User: What is the target, and where does the binder sit?

Expert: The target is 8-oxo-dGTP diphosphatase, an enzyme that breaks down an oxidized nucleotide. The site spans several strands, neighboring loops and part of a helix.

User: Here is the target: MNVCVGGILLKENKLLLGKRAAHRTFYPNVWDIVGGHAESNETPEQTLIRELKEELDVTATAIKLLTVLTSQEPVRHEEYTLYIYLVTEWTNTPRNVLPDEHDSLHWFEIHEALQLDLALPIYTEVFTQLGTLENEIVLERVLPGDDKVVGERKRALFPNHHTRHQSR

And the starting minibinder, with 70 residues and three helices: MTKEELEEELEEIIEKFLETIESGEDNPEELKRITEEARELMKKVEKHGESFPELERRIFEFTLMMLMMD

Structure prediction before any mutation:
Amino acid sequence: MNVCVGGILLKENKLLLGKRAAHRTFYPNVWDIVGGHAESNETPEQTLIRELKEELDVTATAIKLLTVLTSQEPVRHEEYTLYIYLVTEWTNTPRNVLPDEHDSLHWFEIHEALQLDLALPIYTEVFTQLGTLENEIVLERVLPGDDKVVGERKRALFPNHHTRHQSR
Amino acid sequence: MTKEELEEELEEIIEKFLETIESGEDNPEELKRITEEARELMKKVEKHGESFPELERRIFEFTLMMLMMD
Repeated sequence: MNVCVGGILLKENKLLLGKRAAHRTFYPNVWDIVGGHAESNETPEQTLIRELKEELDVTATAIKLLTVLTSQEPVRHEEYTLYIYLVTEWTNTPRNVLPDEHDSLHWFEIHEALQLDLALPIYTEVFTQLGTLENEIVLERVLPGDDKVVGERKRALFPNHHTRHQSR
Repeated sequence: MTKEELEEELEEIIEKFLETIESGEDNPEELKRITEEARELMKKVEKHGESFPELERRIFEFTLMMLMMD
């Protein structure tokens, strides 16, 4: 199972994004949340703390799981999971430690972030809810499943595959 | 564009990806182009006036896979 994490640093109603480096093979030149792949024996929280230190030179001290995005890879039938965390307290000042990963870091007001060319369009639903939630985000962006059902779904965009387990 | 045209575009993108990966050759320029095509397709579908839920799901899953391969 392929596990990644991402951290959304939030301060004064602004969130920190990195512009993916132009030389990267996948998704160059778009804005993304900072994060990376879990290593063997890491929990998602441990991965997040390590990645933020490696990429931003910060140690996260207040984190909160917002949502989990899961999909099955259509070619090799592998499961991919992305844990998205809110980060509201940290030590040090974020800086771009790995210029091979991001060309730049930038603080955006939430409404500005919604207008960016984002690595995953679903980030707009996540960012929209940041100013109003202290807990888990319920994604309401459902694929309009048919002509009969549009609007107020309260589920993840895809079938409910994610689970929340403190010991996983 | 019609739903069928959008679906054909996705199938072509996936086929290019498979050929590139299965060739065993390191071809980062082709993979970068495939990524750009997938992002443009997602934008076309997002801006379409009609909903295509199964197509949107397929594009999302392909996109997440590519994002996490890097």

Expert: All structures and binding effects here are computed, not measured. Each trial mutates the best binder so far, called the parent, which stays until another design beats it.

User: What about arginine in place of Pro53 and phenylalanine in place of Thr63?

Expert: Both lie in helix 3, where Pro53 has no stable contact and Thr63 rests against target Tyr27. Predicted binding is weaker. Arg53 grazes target Pro159, while Phe63 meets target Tyr27 and Pro121. Helix 2 loses contacts, but this trial cannot separate the two mutations.

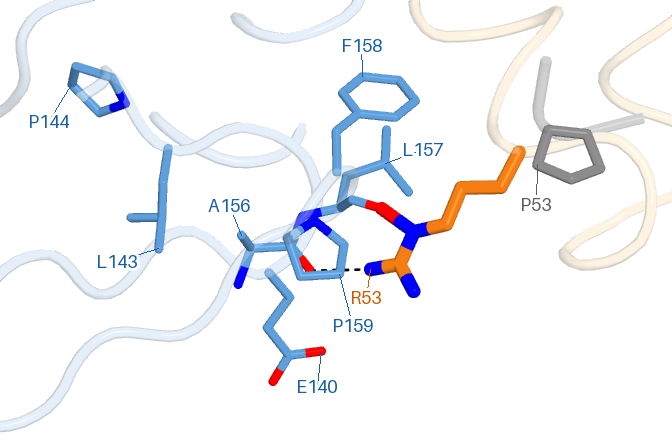
Arginine in place of Pro53 near target Pro159, with the old side chain gray, the new one orange and target residues blue. The close-ups each come from a single predicted structure, whose polar contacts are dashed; some don't hold up in repeat predictions, and the text doesn't count them.

User: And arginine in place of Leu64?

Expert: This helix 3 leucine touches target Leu82. The mutation is expected to hurt. Arg64 cannot be placed reliably; a charge probably suits this hydrophobic patch poorly.

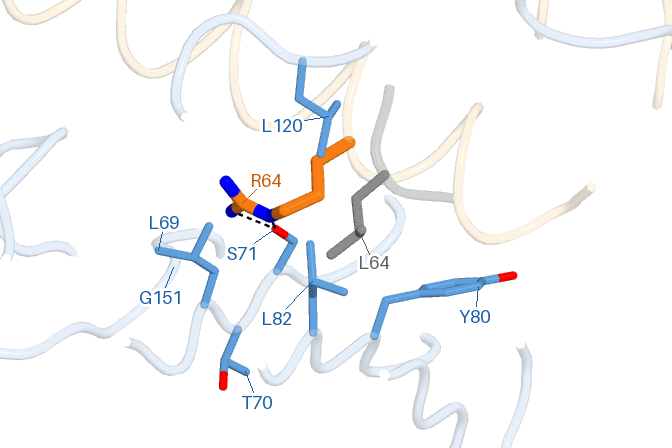
Arginine in place of Leu64, near target Tyr80 and Leu82.

User: Phenylalanine in place of Leu18, with lysine in place of Arg39?

Expert: Leu18, in helix 1, touches target Val75. Arg39, in helix 2, contacts target Tyr27 and Val30 and forms a salt bridge with Asp117. The pair comes out ahead in the prediction and is carried forward. Phe18 spans target Glu73 and Val75, while Lys39 retains target Tyr27 and Asp117. The ring may cover more surface, though either mutation could be responsible.

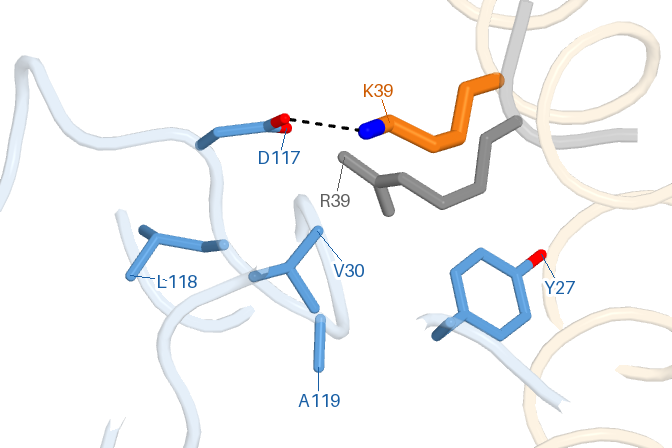
Lysine in place of Arg39, near target Tyr27 and Asp117.

User: What does valine in place of Thr63 do?

Expert: In this parent, Thr63 hydrogen-bonds to target Tyr27 and touches target Leu120. Predicted binding is weaker. Val63 keeps target Tyr27, bonding through its backbone, but loses Leu120. Valine is about threonine's size, so the missing hydroxyl may matter.

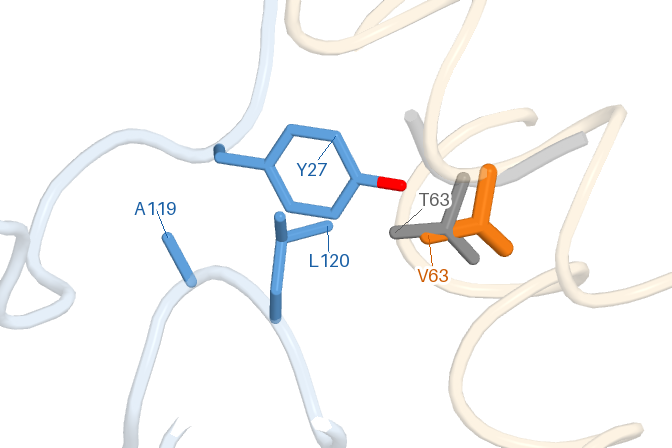
Valine in place of Thr63, near target Tyr27 and Leu120.

User: Histidine in place of Ala38 and arginine in place of Glu46?

Expert: These helix 2 residues just brush target Tyr27 and Pro121, respectively. Together the mutations are expected to help, and both join the parent. His38 remains marginal, Arg46 lies against target Pro121, and binder Phe62 gains target Pro74. Arginine's reach may contribute, but its effect is not isolated.

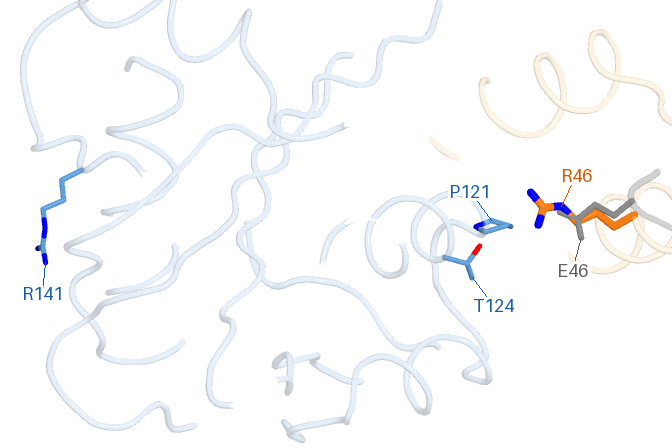
Arginine in place of Glu46, near target Pro121 and Thr124.

User: How about asparagine in place of Met68?

Expert: Near the end of helix 3, Met68 nestles among target Asn2, Val3, Cys4, Tyr80 and Thr81, its backbone bonding to target His37. The mutant falls behind in the prediction. Asn68 hydrogen-bonds to target His37 but loses Asn2, Val3 and Thr81. A short, polar side chain probably fills this pocket less well.

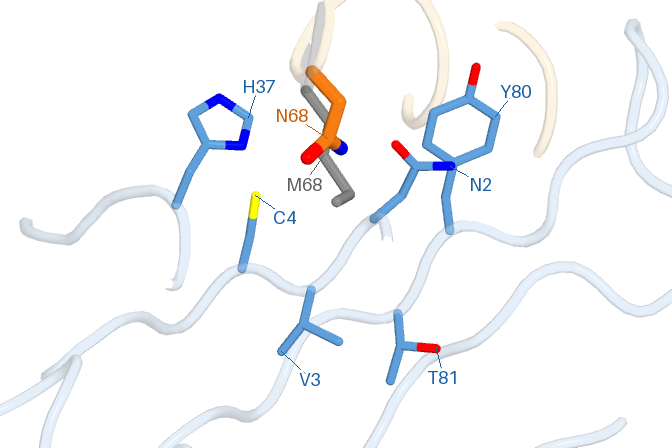
Asparagine in place of Met68, near target Cys4, His37 and Tyr80.

User: On this parent, what about arginine in place of Pro53 and phenylalanine in place of Thr63?

Expert: Pro53 still lacks a lasting partner, while Thr63 engages target Tyr27 and Leu120. Predicted binding is much weaker. Arg53 finds no stable contact, and Phe63 touches only target Tyr27, without the hydrogen bond. The ring may fit poorly, though the mutations again come together.

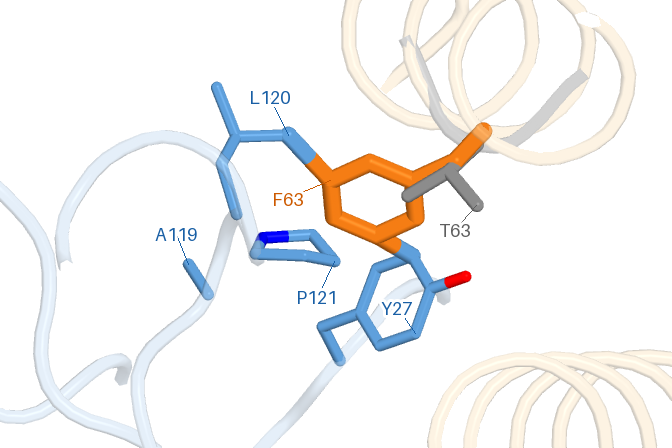
Phenylalanine in place of Thr63, near target Tyr27 and Leu120.

User: Serine in place of His38, plus tryptophan in place of Phe62?

Expert: His38 skims target Tyr27, and Phe62, in helix 3, leans on target Pro74. Predicted binding is essentially unchanged, so the parent stays. Both replacements make the same contacts as before, suggesting some tolerance at these positions.

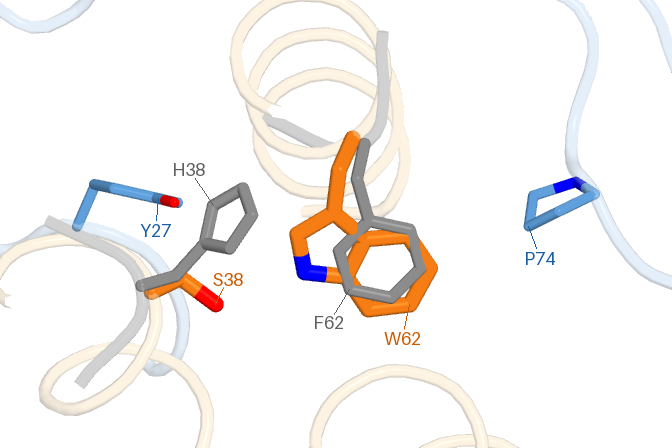
Serine in place of His38 and tryptophan in place of Phe62, near target Tyr27 and Pro74.

User: Valine in place of both Met42 and Thr63?

Expert: Met42, in helix 2, grazes target Pro121; Thr63 sits against target Tyr27 and Leu120. This design comes out far behind in the prediction. Val42 has no lasting contact, and Val63 keeps both neighbors but loses the hydrogen bond. Shorter reach and the missing hydroxyl could both contribute.

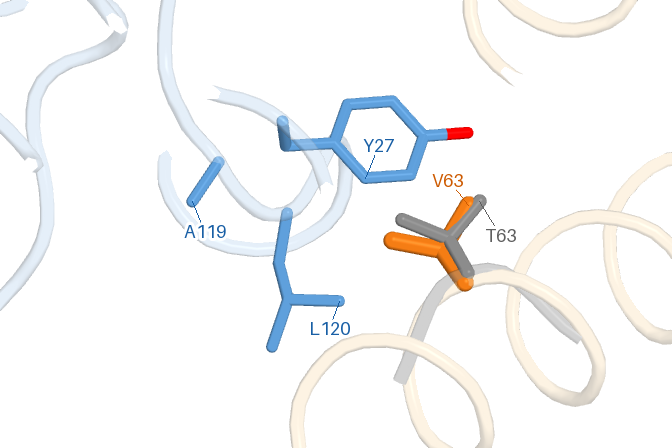
Valine in place of Thr63 near target Tyr27 and Leu120, with the old binder laid onto the new pose.

User: What of methionine in place of Lys39 and phenylalanine in place of Leu67?

Expert: Lys39 touches target Tyr27 and pairs with Asp117. Leu67, in helix 3, fits among target Arg20, Tyr27, Ala119 and Leu120. The combination is expected to hurt greatly. Met39 gains target Val30 but gives up the salt bridge. Phe67 adds target Asp32, while binder Phe60 loses target Leu120 and Ile122. Lost charge pairing or crowding could explain it.

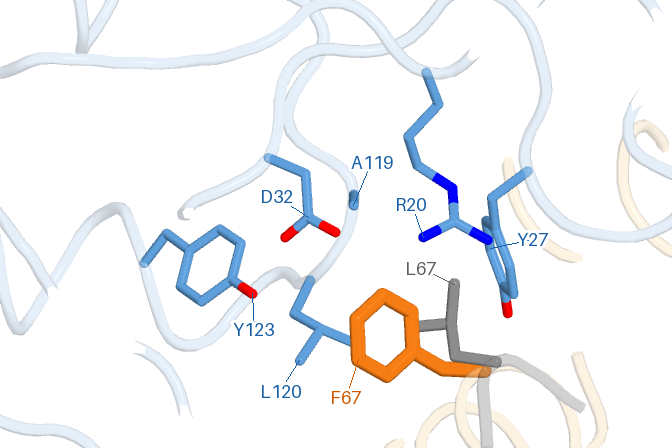
Phenylalanine in place of Leu67, near target Arg20, Tyr27 and Asp32.

User: And phenylalanine in place of Thr63 alone?

Expert: Thr63 has its hydrogen bond to target Tyr27 and its contact with Leu120. Predicted binding is far weaker. Phe63 meets target Tyr27 and Pro121, losing the bond and Leu120. This mutation is costly by itself, probably because the space suits a small, polar side chain.

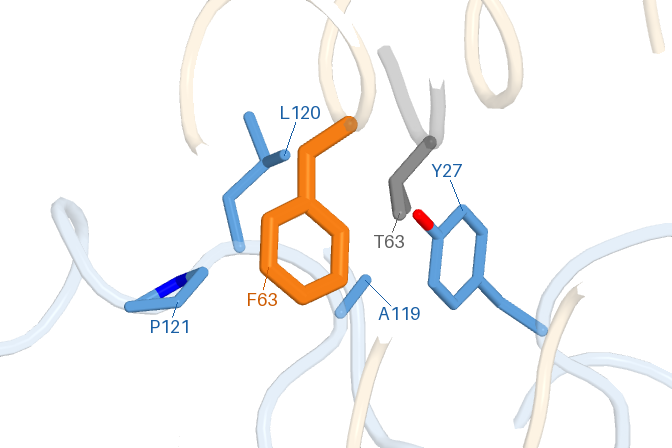
Phenylalanine in place of Thr63, near target Tyr27 and Pro121.

User: And arginine in place of Pro53 alone?

Expert: Pro53 makes no consistent target contact. The mutant comes out ahead in the prediction and becomes the parent. Arg53 forms a salt bridge with target Glu125, bonds to the backbone of target Leu157 and lies against target Phe158. Binder Arg46 also pairs with that glutamate, and binder Glu56 and Arg57 gather at that phenylalanine. A long, positive side chain seems to suit this patch, so Phe63 probably accounts for the earlier paired losses.

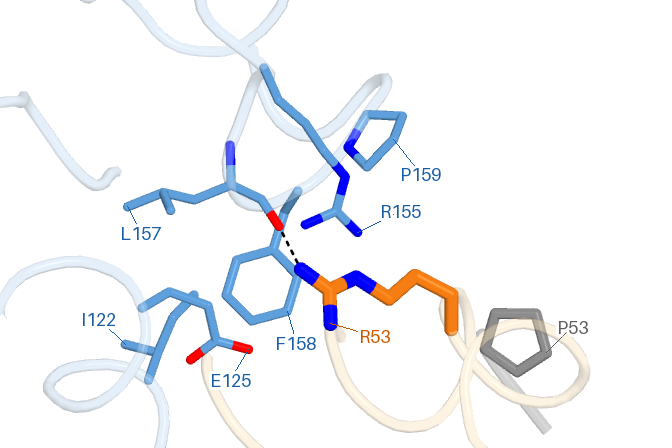
Arginine in place of Pro53, near target Glu125, Leu157 and Phe158.

User: Alanine in place of Lys32, with phenylalanine in place of Thr63?

Expert: Lys32, in helix 2, has no stable partner here, while Thr63 still engages target Tyr27 and Leu120. Predicted binding is much weaker. The new pose is too uncertain to assign contacts, but the result agrees with that of Phe63 alone.

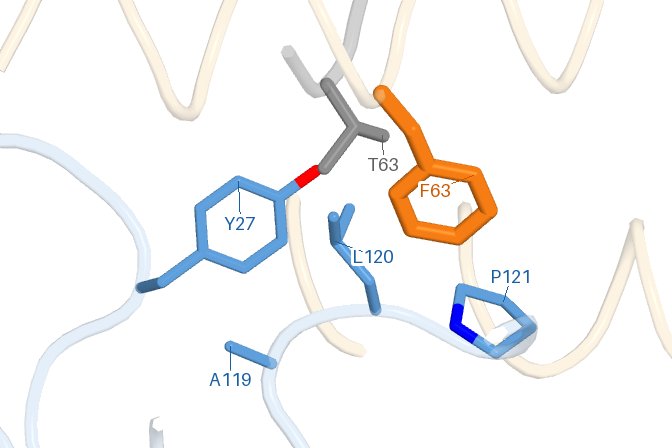
Phenylalanine in place of Thr63, near target Tyr27, Ala119 and Leu120.

User: Glutamate in place of Leu31 and phenylalanine in place of Met66?

Expert: Leu31, in helix 2, covers target Thr25 and Phe26; Met66, in helix 3, touches target Phe26 and Tyr27. The pair lands far behind in the prediction. Neither new residue has a dependable placement, so contacts cannot explain this. Added charge or bulk might disturb packing against this aromatic loop.

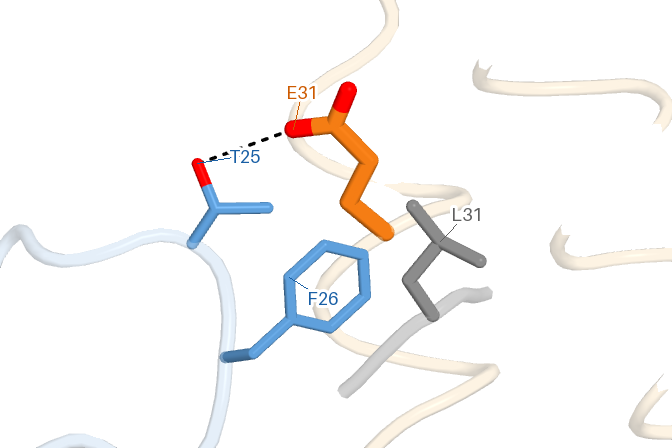
Glutamate in place of Leu31, near target Thr25 and Phe26.

User: How does histidine in place of Lys39 fare?

Expert: Lys39 contacts target Tyr27 and forms the salt bridge with Asp117. Predicted binding is stronger, and the mutation is kept. His39 hydrogen-bonds to target Asp117 and nestles against Tyr27, Ala119 and Pro121, while binder Lys43 takes over the salt bridge. The ring seems to add packing while preserving a polar link. Binder Thr63 loses its hydrogen bond, so that bond alone may not explain the preference for threonine.

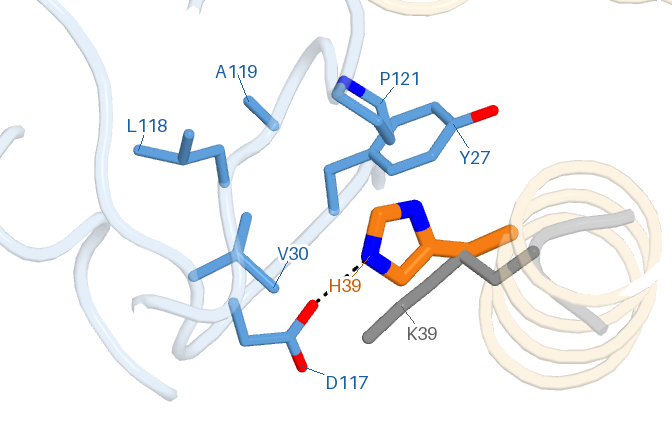
Histidine in place of Lys39, near target Asp117, Ala119 and Pro121.

User: Tryptophan in place of Phe60 and asparagine in place of Met68?

Expert: Phe60, in helix 3, touches target Leu69, Ser71, Leu120 and Phe158, and Met68 fills its pocket by target Cys4. These mutations are expected to hurt substantially. Trp60 trades target Ser71 and Phe158 for His161, and Asn68 loses target Val3 and His37. Asparagine is already unfavorable alone, so tryptophan's share is unclear.

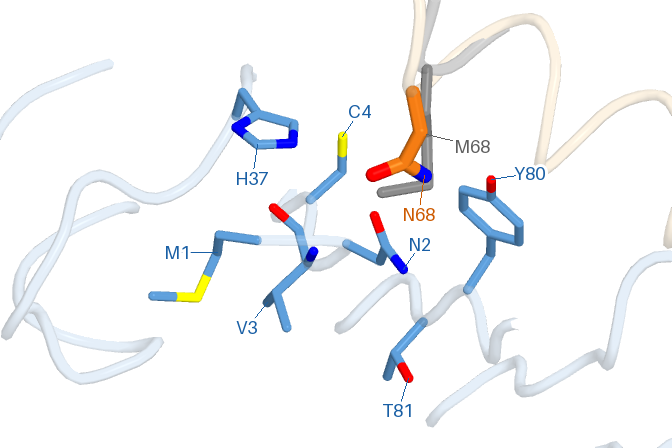
Asparagine in place of Met68, near target Asn2, Cys4 and Tyr80.

User: Which design is best overall?

Expert: It carries Phe18, His38, His39, Arg46 and Arg53. Its predicted binding is far stronger than the starting design's, and its interface is modelled with confidence.

Its sequence is: MTKEELEEELEEIIEKFFETIESGEDNPEELKRITEEHHELMKKVRKHGESFRELERRIFEFTLMMLMMD

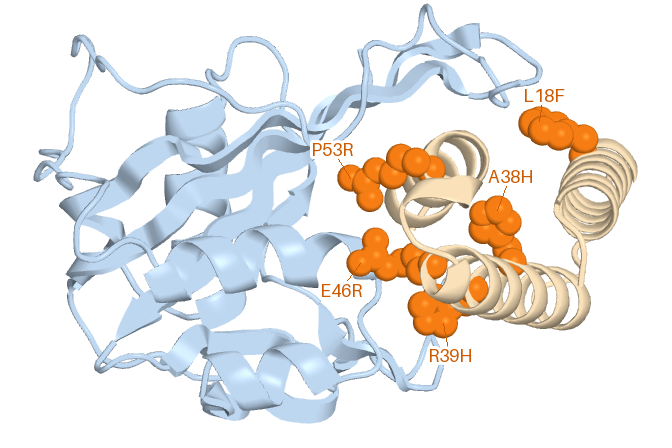
The whole final complex, with the target pale blue, the binder pale orange and side chains that differ from the start as orange spheres.

User: What does this target want from a binder?

Expert: The predictions favor a hydrophobic face on binder helix 3, built from Phe60, Leu64, Leu67 and Met68, with small Thr63 beside target Tyr27. Around it, they favor polar side chains that also pack: binder His39 at target Asp117, and binder Arg53, probably with Arg46, at target Glu125. Binder Phe18 adds contact with target Val75, and binder Asp70 pairs with target Arg20 and Arg24, though neither is tested alone.

On the binder, the predictions argue against phenylalanine or valine at 63, arginine at 64 and asparagine at 68. Glutamate at 31, methionine at 39, valine at 42 and larger rings at 60, 66 or 67 are also suspect, but only on the evidence of paired mutations.